The starting design was an antibody Fv, a heavy and a light variable domain, set against Topoisomerase I damage affected protein 2 from Pneumocystis. All structures and binding outcomes described here were predicted by computer, and none was measured.

The target sequence, which may be one domain of the protein, was: MTNSNCPISCESLRELCNSRLSSVLADTSYKECQAQLWNTEIIHSLLEGLKALAPRYKWILTSSIIETSSNISLGIHSAQGAYWNCEKDGMLTHEWSNQYLRVVLSLSWIQL

The starting Fv was: VH: EVQLVESGGGLVQPGGSLRLSCATSGFTFTDQLFSWVRQPPGKALEWLGFIFTSPNIETTEYSASVKGRFSISRDNSQSILYLQMNTLRAEDSATYYCARNNIGNFALDYWGQGTSVTVSS VL: DIVMTQSPSSLAVSAGEKVTMSCKSSQSLGYGGSSALPLAWYQQKPGQSPKLLIYWGKKRYSGVPDRFTGSGSGTDFTLTINGVQAEDLAVYYCKQSSPSGTFGGGTKLELK

Here is the predicted structure of the unmutated complex.
């Protein structure tokens, strides 16, 4: 259900994500003053790549950077609602980390 | 071993057409990004267009210099890319390369050896 | 469209010397002024196909010797060869690494 209709293969989508996250973050440790800039760069870089590969889709991206050295346990619940074409629209969640931080991406696509 | 091999070049008259082929091997053909690039003798490289091949989507873009005259297509069963060149002009004379773009960074990491096209009366 | 301008068009150096060549883009590449950039450098030896040297502005491709260094930001990018060898005789091209990015005009490197 969730990944069977990726506009590019889910493996290639994850490869794009990993490459762009590594280019922005590499082995950087968490810096609160930089996190907003990093998220802007991550989203911009990913949107440019996705627009080039799958221009007939609208993409909605969310990026959350989480410091892993913090011992805070967070309960997070989120929900989205929309009218979907289940055969063509979809979403994927991707995680990436280095030794200091974790990023959670949510990618949603809607075929035009 | 990743390989790309161009073929189909030759001599053609102005206004004519020619179809170049790029045989690929050593990787899974689908979900790959490919470009055609040309180089006139003694001149710089010129990007011509790309195709992204996927089971559910095909995306192409062309440079302004060839848009409307050239088209890129694929045969997934044979793992071959094509460049159809129509309405050829003398300035289209060049060595034509196919190359694979890395999906993550879009750099052209594998290149064929090229095939020569001469447009002459 | 982003235009890539390379200089000089050619240069001649002695083996072992340091060589620097320039690539300038008509618009700033990247976001926020200083992250990894969608710029690549290619080497084309006489009679051969181009080969990738540098991607993301400064990351060496697999197998590329340490003497090749990419640097720069904004609109100004540089390829440096520290200790030129005979095998480095080639034309060097920069390209914005978007799928539809254009090449610069090239810099031809010759040995005296």

Antibody residues carry the prefix H: or L: for the heavy or light chain, and residues without a prefix belong to the target. Numbering runs sequentially along each chain and follows no antibody convention.

The Fv lay across a mostly helical surface and the loops beside it. H:Leu33, H:Phe52, H:Thr59 and H:Phe106 gathered around Leu53, forming a largely hydrophobic center. Near the target's N-terminus, H:Asp31 rested against Ser9 and H:Ser54 hydrogen-bonded to the backbone of Pro7. CDR-H3 followed a helix, with H:Ile103 against Glu15 and the backbone of H:Gly104 bonded to Ser19 and Arg20. From the light chain, L:Trp56 covered Ser19 and Ser23, L:Tyr31 met Glu41, and L:Pro99 met Ala52. Each mutant was built on, and compared with, the best design at the time, called the template.

In the H:Gly104Ile mutant, predicted recognition of the target improved over the starting design. Glycine, which has no side chain, had engaged Ser19 and Arg20 through its backbone. Isoleucine instead lay against Glu15 and Leu16, and its neighbor H:Ile103 reached Leu53, although L:Trp56 lost touch with Ser23. In this setting, the added nonpolar contact may have made up for what was given away. The mutation entered the template.

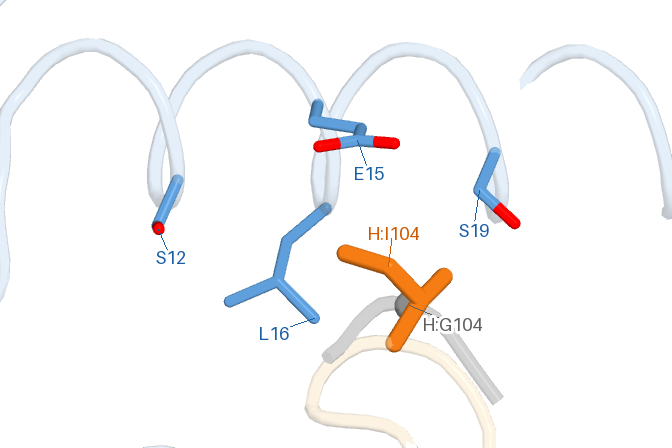
H:Gly104Ile is shown with Ser12, Glu15, Leu16 and Ser19, with the old residue in gray, the new one in orange and the target's residues in blue. Dashes in these pictures mark polar contacts in a single prediction; the text follows the consensus of the predictions, so the two can differ.

With H:Phe29Ser, the Fv was predicted to hold the target more firmly. This CDR-H1 phenylalanine had made no consistent contact, and serine only grazed Ser12, so direct contacts hardly explained the gain. A large residue here commonly tucks into the antibody and braces the loop, and a small one may have let CDR-H1 settle differently. The template now carried both H:Ser29 and H:Ile104.

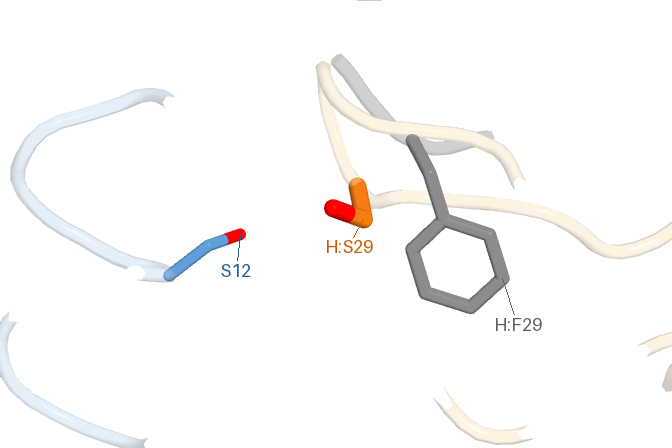
H:Phe29Ser is shown with the target's Ser12.

For H:Thr30Lys, the next position along CDR-H1, computed affinity was similar to the template's. Threonine had brushed Ser9, whereas lysine found no lasting partner, and in the other chain L:Ser34 came against Glu41. A long, charged side chain is often easy to accommodate where it can remain in solvent, which may have been the case here. The mutation was not kept.

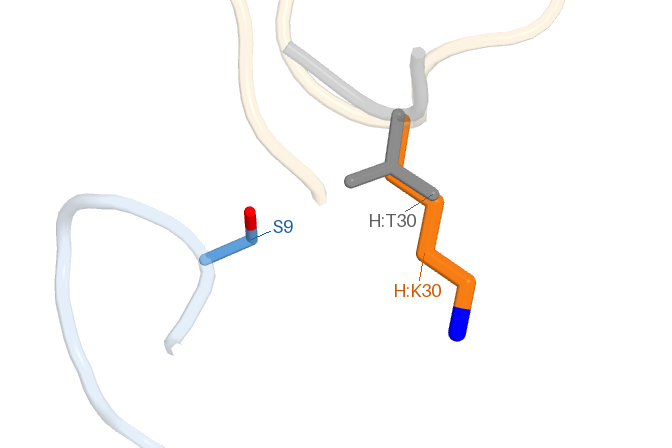
H:Thr30Lys is shown with the target's Ser9.

The L:Ser34Thr mutant's predicted affinity probably stayed level with the template's. The serine, in CDR-L1, had made only glancing contact with Glu41. Threonine, which keeps the hydroxyl and adds a methyl group, skimmed Ser23 and Val24 as well, but sat snugly against none of them. Such faint contacts apparently added little, and serine stayed.

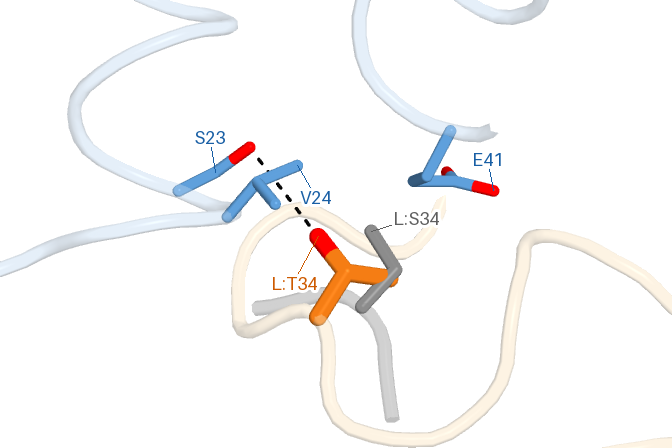
L:Ser34Thr is shown with Ser23, Val24 and Glu41, with the earlier binder superimposed on the new pose.

In the H:Phe52Trp mutant, modelled recognition was far poorer than in the template. The CDR-H2 phenylalanine had nestled against Ile8 and Leu53. Tryptophan kept both partners and added a hydrogen bond to the backbone of Pro7. Elsewhere, H:Ile103 reached Ser12, and L:Ser34 and L:Ser35 bonded to Glu41. These gains did not explain the loss, though the larger ring may have fitted badly in a space suited to phenylalanine. A richer set of contacts need not mean a better interface, and the mutant was dropped.

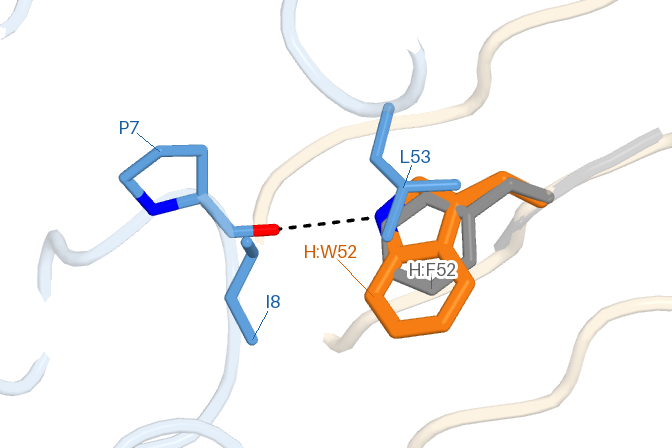
H:Phe52Trp is shown with Pro7, Ile8 and Leu53.

With H:Ile104Gly, which restored the original residue, the Fv was expected to grip the target more firmly than the template did. Isoleucine had been lying against Glu15 and Leu16, with its backbone bonded to Arg20. Glycine gave up that side-chain contact but bonded to both Ser19 and Arg20. H:Asp31 and H:Ile103 gained contact with Ser12, and H:Ile103 with Glu15, while H:Ile57 left Tyr57 and L:Ser35 lost a bond to the backbone of Ser23.

The exchange at H:104 had thus been favored in both directions, toward isoleucine alongside H:Phe29 and toward glycine alongside H:Ser29. The two loops may have influenced each other, or variation between predictions may have contributed, so neither residue could be called generally superior. Glycine was carried forward, leaving H:Phe29Ser as the template's only mutation.

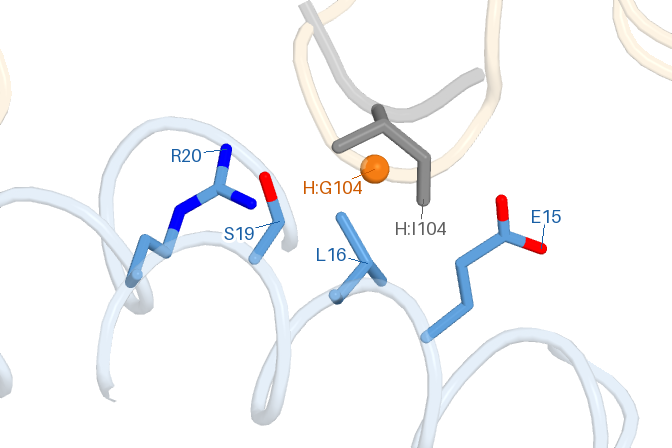
H:Ile104Gly is shown with Glu15, Leu16, Ser19 and Arg20.

For L:Tyr31Trp, computed affinity was lower than the template's. By now this CDR-L1 tyrosine stretched along a helix, across Glu41, His44, Ser45 and Glu48. Tryptophan retained only Glu41 and His44, and the backbone bond from L:Ser35 to Glu41 disappeared. Tyrosine's slimmer ring and polar tip seemed better matched to this polar stretch, where the bulkier residue covered less of the helix. Tyrosine was retained.

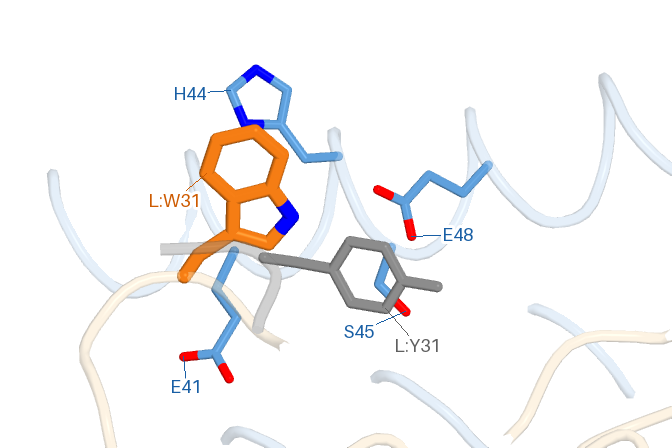
L:Tyr31Trp is shown with Glu41, His44, Ser45 and Glu48.

The H:Leu33Met mutant's predicted affinity probably sank below the template's. Both side chains met Leu53, but with methionine H:Asn56 lost contact with Asn5, and H:Ile103 with Glu15. Methionine is hydrophobic like leucine but unbranched and more flexible, so it may have given the surrounding loops less support. The template kept its leucine.

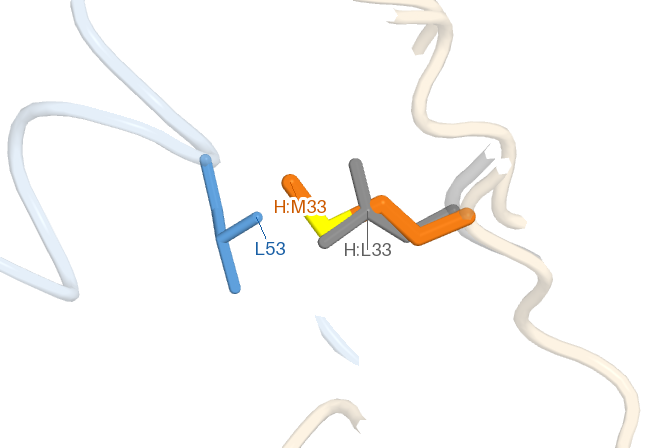
H:Leu33Met is shown with the target's Leu53.

In the L:Gly33Ala mutant, predicted recognition was poorer than in the template. Glycine and alanine alike only brushed Glu41, and the differences appeared further along CDR-L1. L:Ser35 lost both its contact with Val24 and its backbone bond to Glu41, while L:Ala36 took over at Val24. Glycine permits backbone angles that alanine disfavors, so even an added methyl group could have reshaped the loop. The mutation was discarded.

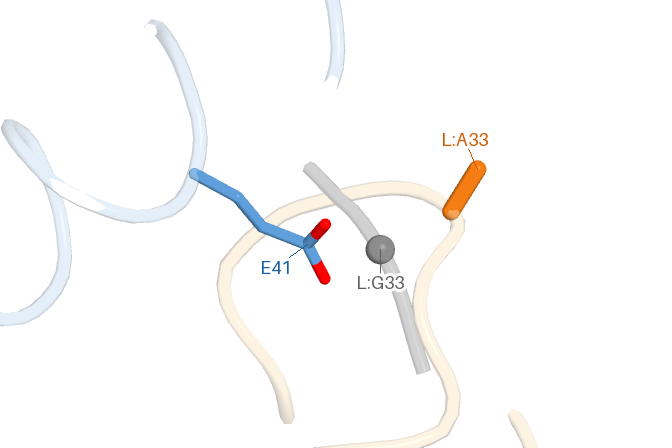
L:Gly33Ala is shown with the target's Glu41.

With H:Leu33Phe, the Fv was modelled as holding the target just as firmly as the template. The aromatic ring leaned on Leu53 as leucine had, and the other contacts were undisturbed. Since methionine had also reached Leu53 yet fared worse, touching that residue was not the whole requirement. A branched or ring-shaped hydrophobe perhaps filled the space more steadily. With nothing gained, leucine remained.

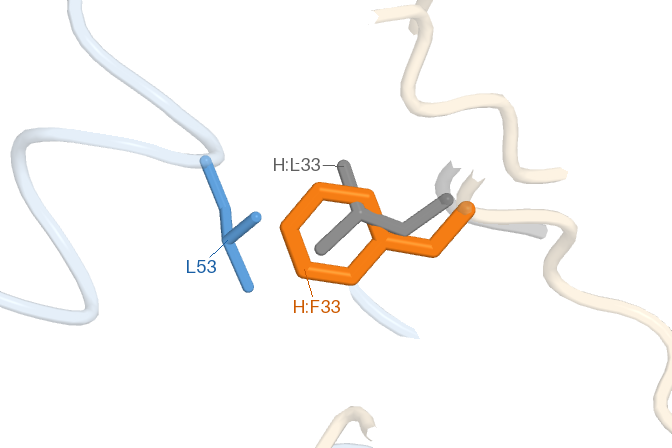
H:Leu33Phe is shown with the target's Leu53.

For H:Asn102Asp, in CDR-H3, computed affinity was comparable to the template's. Asparagine had lightly touched Glu15, and aspartate placed a negative charge close to that negative side chain. Repulsion would be a reasonable worry, but no clear penalty emerged, possibly because water screened the charges or the side chains could move apart. The template was unchanged.

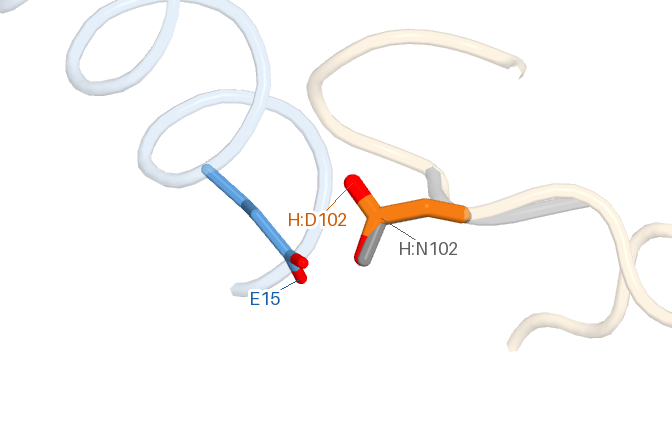
H:Asn102Asp is shown with the target's Glu15.

The H:Phe52Ile mutant's predicted affinity probably fell far below the template's. Isoleucine still met Leu53 but no longer reached Ile8. CDR-H1 also changed partners: H:Asp31 lost its hydrogen bonds and close fit with Ser9, while H:Gln32 bonded to Ser9 and H:Ser29 and H:Thr30 engaged Glu11. Those replacements evidently did not compensate. With a smaller hydrophobe and a larger aromatic both faring much worse, this position appeared to depend on phenylalanine's particular size and shape, and phenylalanine stayed.

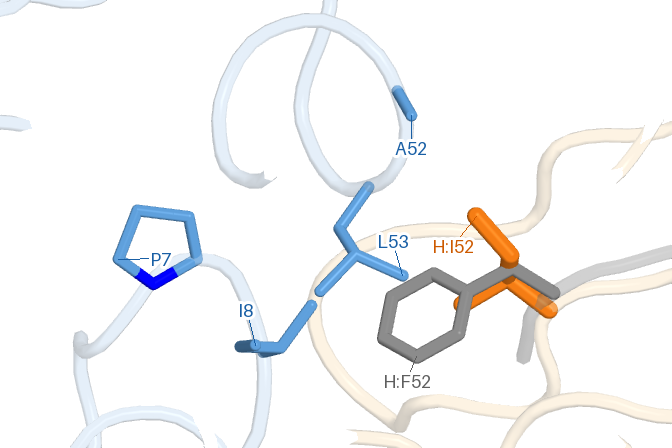
H:Phe52Ile is shown with Pro7, Ile8, Ala52 and Leu53.

In the L:Gly30Ser mutant, modelled recognition was about equal to the template's. Glycine had no stable contact, and serine made only a fleeting one with His44. Unlike the mutation at L:Gly33, this one left the other contacts intact, suggesting that glycines in the same loop can differ in how readily they accept a side chain. It was not adopted.

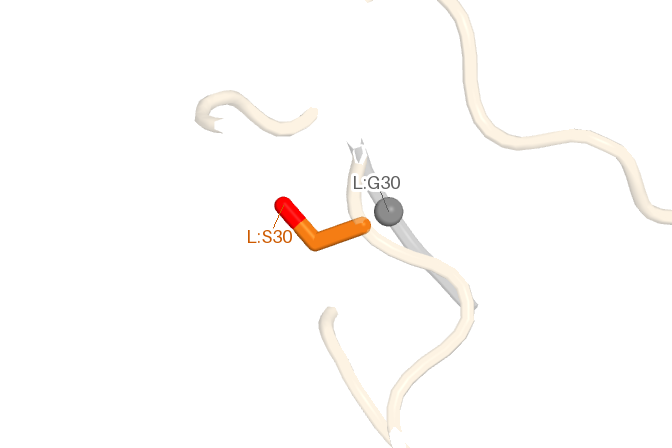
L:Gly30Ser is shown alone, with no target residue near enough to be drawn.

With H:Ile103Pro, the Fv was predicted to hold the target less firmly. Isoleucine had spanned Ser12 and Glu15, roughly a helical turn apart, whereas proline touched only Glu15. Proline's ring folds back onto the backbone, which shortens its reach and restricts the loop's shape, and either effect could have hurt here. Isoleucine was kept.

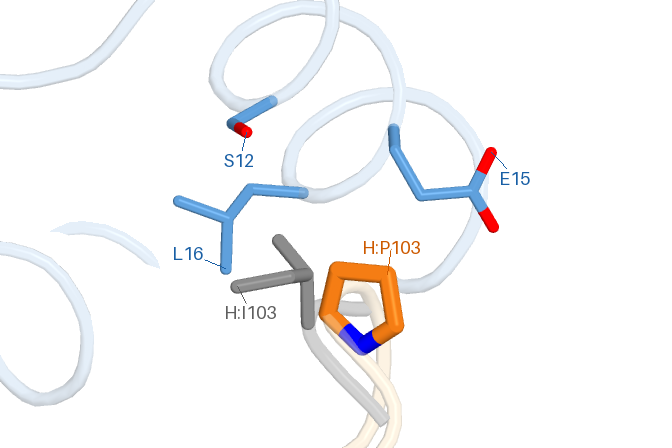
H:Ile103Pro is shown with Ser12, Glu15 and Leu16.

For H:Phe50Leu, computed affinity was lower than the template's. This CDR-H2 phenylalanine had only skimmed Ala52, and leucine made no dependable contact. H:Phe106 picked up Ala52 and L:Ser35 gained a bond to Glu41, but H:Ile103 lost Glu15, L:Ala36 lost its close contact with Glu41, and L:Ser35 lost its backbone bond to Ser23. Changes across both chains suggested that the ring helped support the binding loops despite its slight contact with the target. The mutation was set aside.

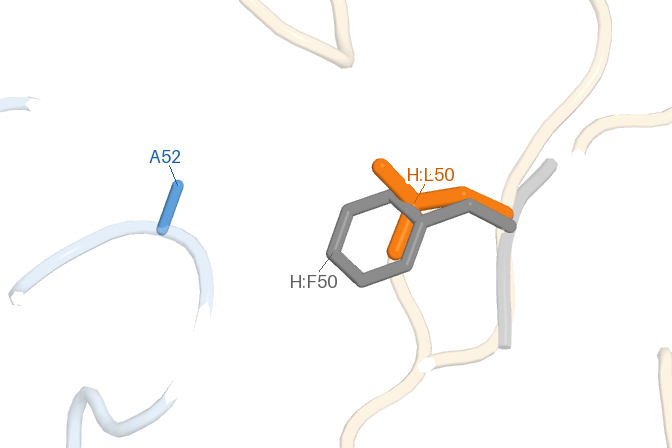
H:Phe50Leu is shown with the target's Ala52.

The H:Asn56Leu mutant's predicted affinity probably remained level with the template's. Asparagine, in CDR-H2, had hydrogen-bonded to the backbone of Ser4 and Cys6 while resting against Asn5 and Cys6. Leucine, similar in size but nonpolar, lost those bonds and lay along Asn5, Cys6 and Pro7. The broader nonpolar contact may have balanced the lost polar ones, and asparagine was retained.

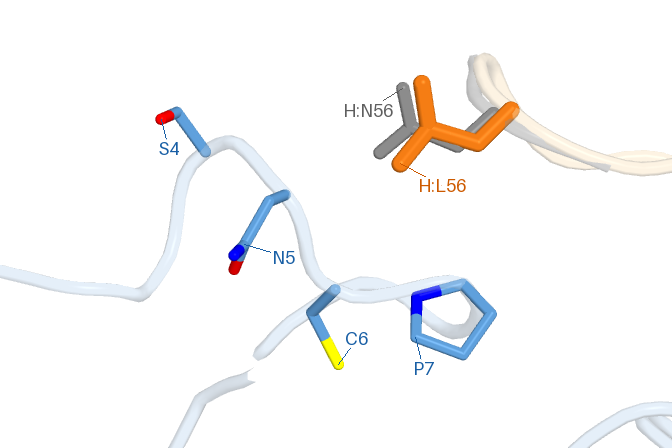
H:Asn56Leu is shown with Ser4, Asn5, Cys6 and Pro7.

The best design overall differed from the start only by H:Phe29Ser, yet its predicted binding was far better, with moderate confidence in the modelled interface. Its sequence was: VH: EVQLVESGGGLVQPGGSLRLSCATSGFTSTDQLFSWVRQPPGKALEWLGFIFTSPNIETTEYSASVKGRFSISRDNSQSILYLQMNTLRAEDSATYYCARNNIGNFALDYWGQGTSVTVSS VL: DIVMTQSPSSLAVSAGEKVTMSCKSSQSLGYGGSSALPLAWYQQKPGQSPKLLIYWGKKRYSGVPDRFTGSGSGTDFTLTINGVQAEDLAVYYCKQSSPSGTFGGGTKLELK

The new contacts came mainly from unchanged residues. H:Asp31 now hydrogen-bonded to Ser9 and Ser12, H:Asn56 held the N-terminal loop, H:Phe106 reached Leu16, and CDR-L1 fitted more extensively around Glu41. This was consistent with a mutation that adjusted how the whole Fv sat.

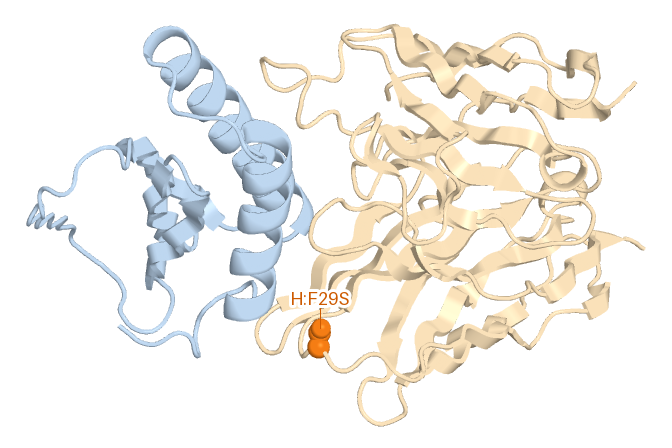
The final complex is shown with the target in pale blue, the Fv in pale orange and the side chain that differs from the start as orange spheres.

Taken together, the predictions favored a closely fitted hydrophobic center on Ile8 and Leu53, with phenylalanine at H:52, leucine or phenylalanine at H:33, and a supporting phenylalanine at H:50. Around it they favored serine over phenylalanine at H:29, isoleucine at H:103 along Ser12 and Glu15, tyrosine at L:31 along the helix from Glu41 to Glu48, and glycine at L:33. Alongside H:Ser29, glycine was preferred at H:104, its backbone bonded to Ser19 and Arg20. H:Asp31, H:Thr59, H:Phe106 and L:Trp56 also carried the modelled interface, though no alternatives were tried there.

The mutations tried at H:30, H:56, H:102, L:30 and L:34 made little predicted difference. The predictions argued against resizing H:Phe52, shrinking H:Phe50, enlarging L:Tyr31 or L:Gly33, and placing methionine at H:33 or proline at H:103. On this target they tended to favor side chains that preserved the fit of the neighboring loops over ones that simply added bulk or new contacts.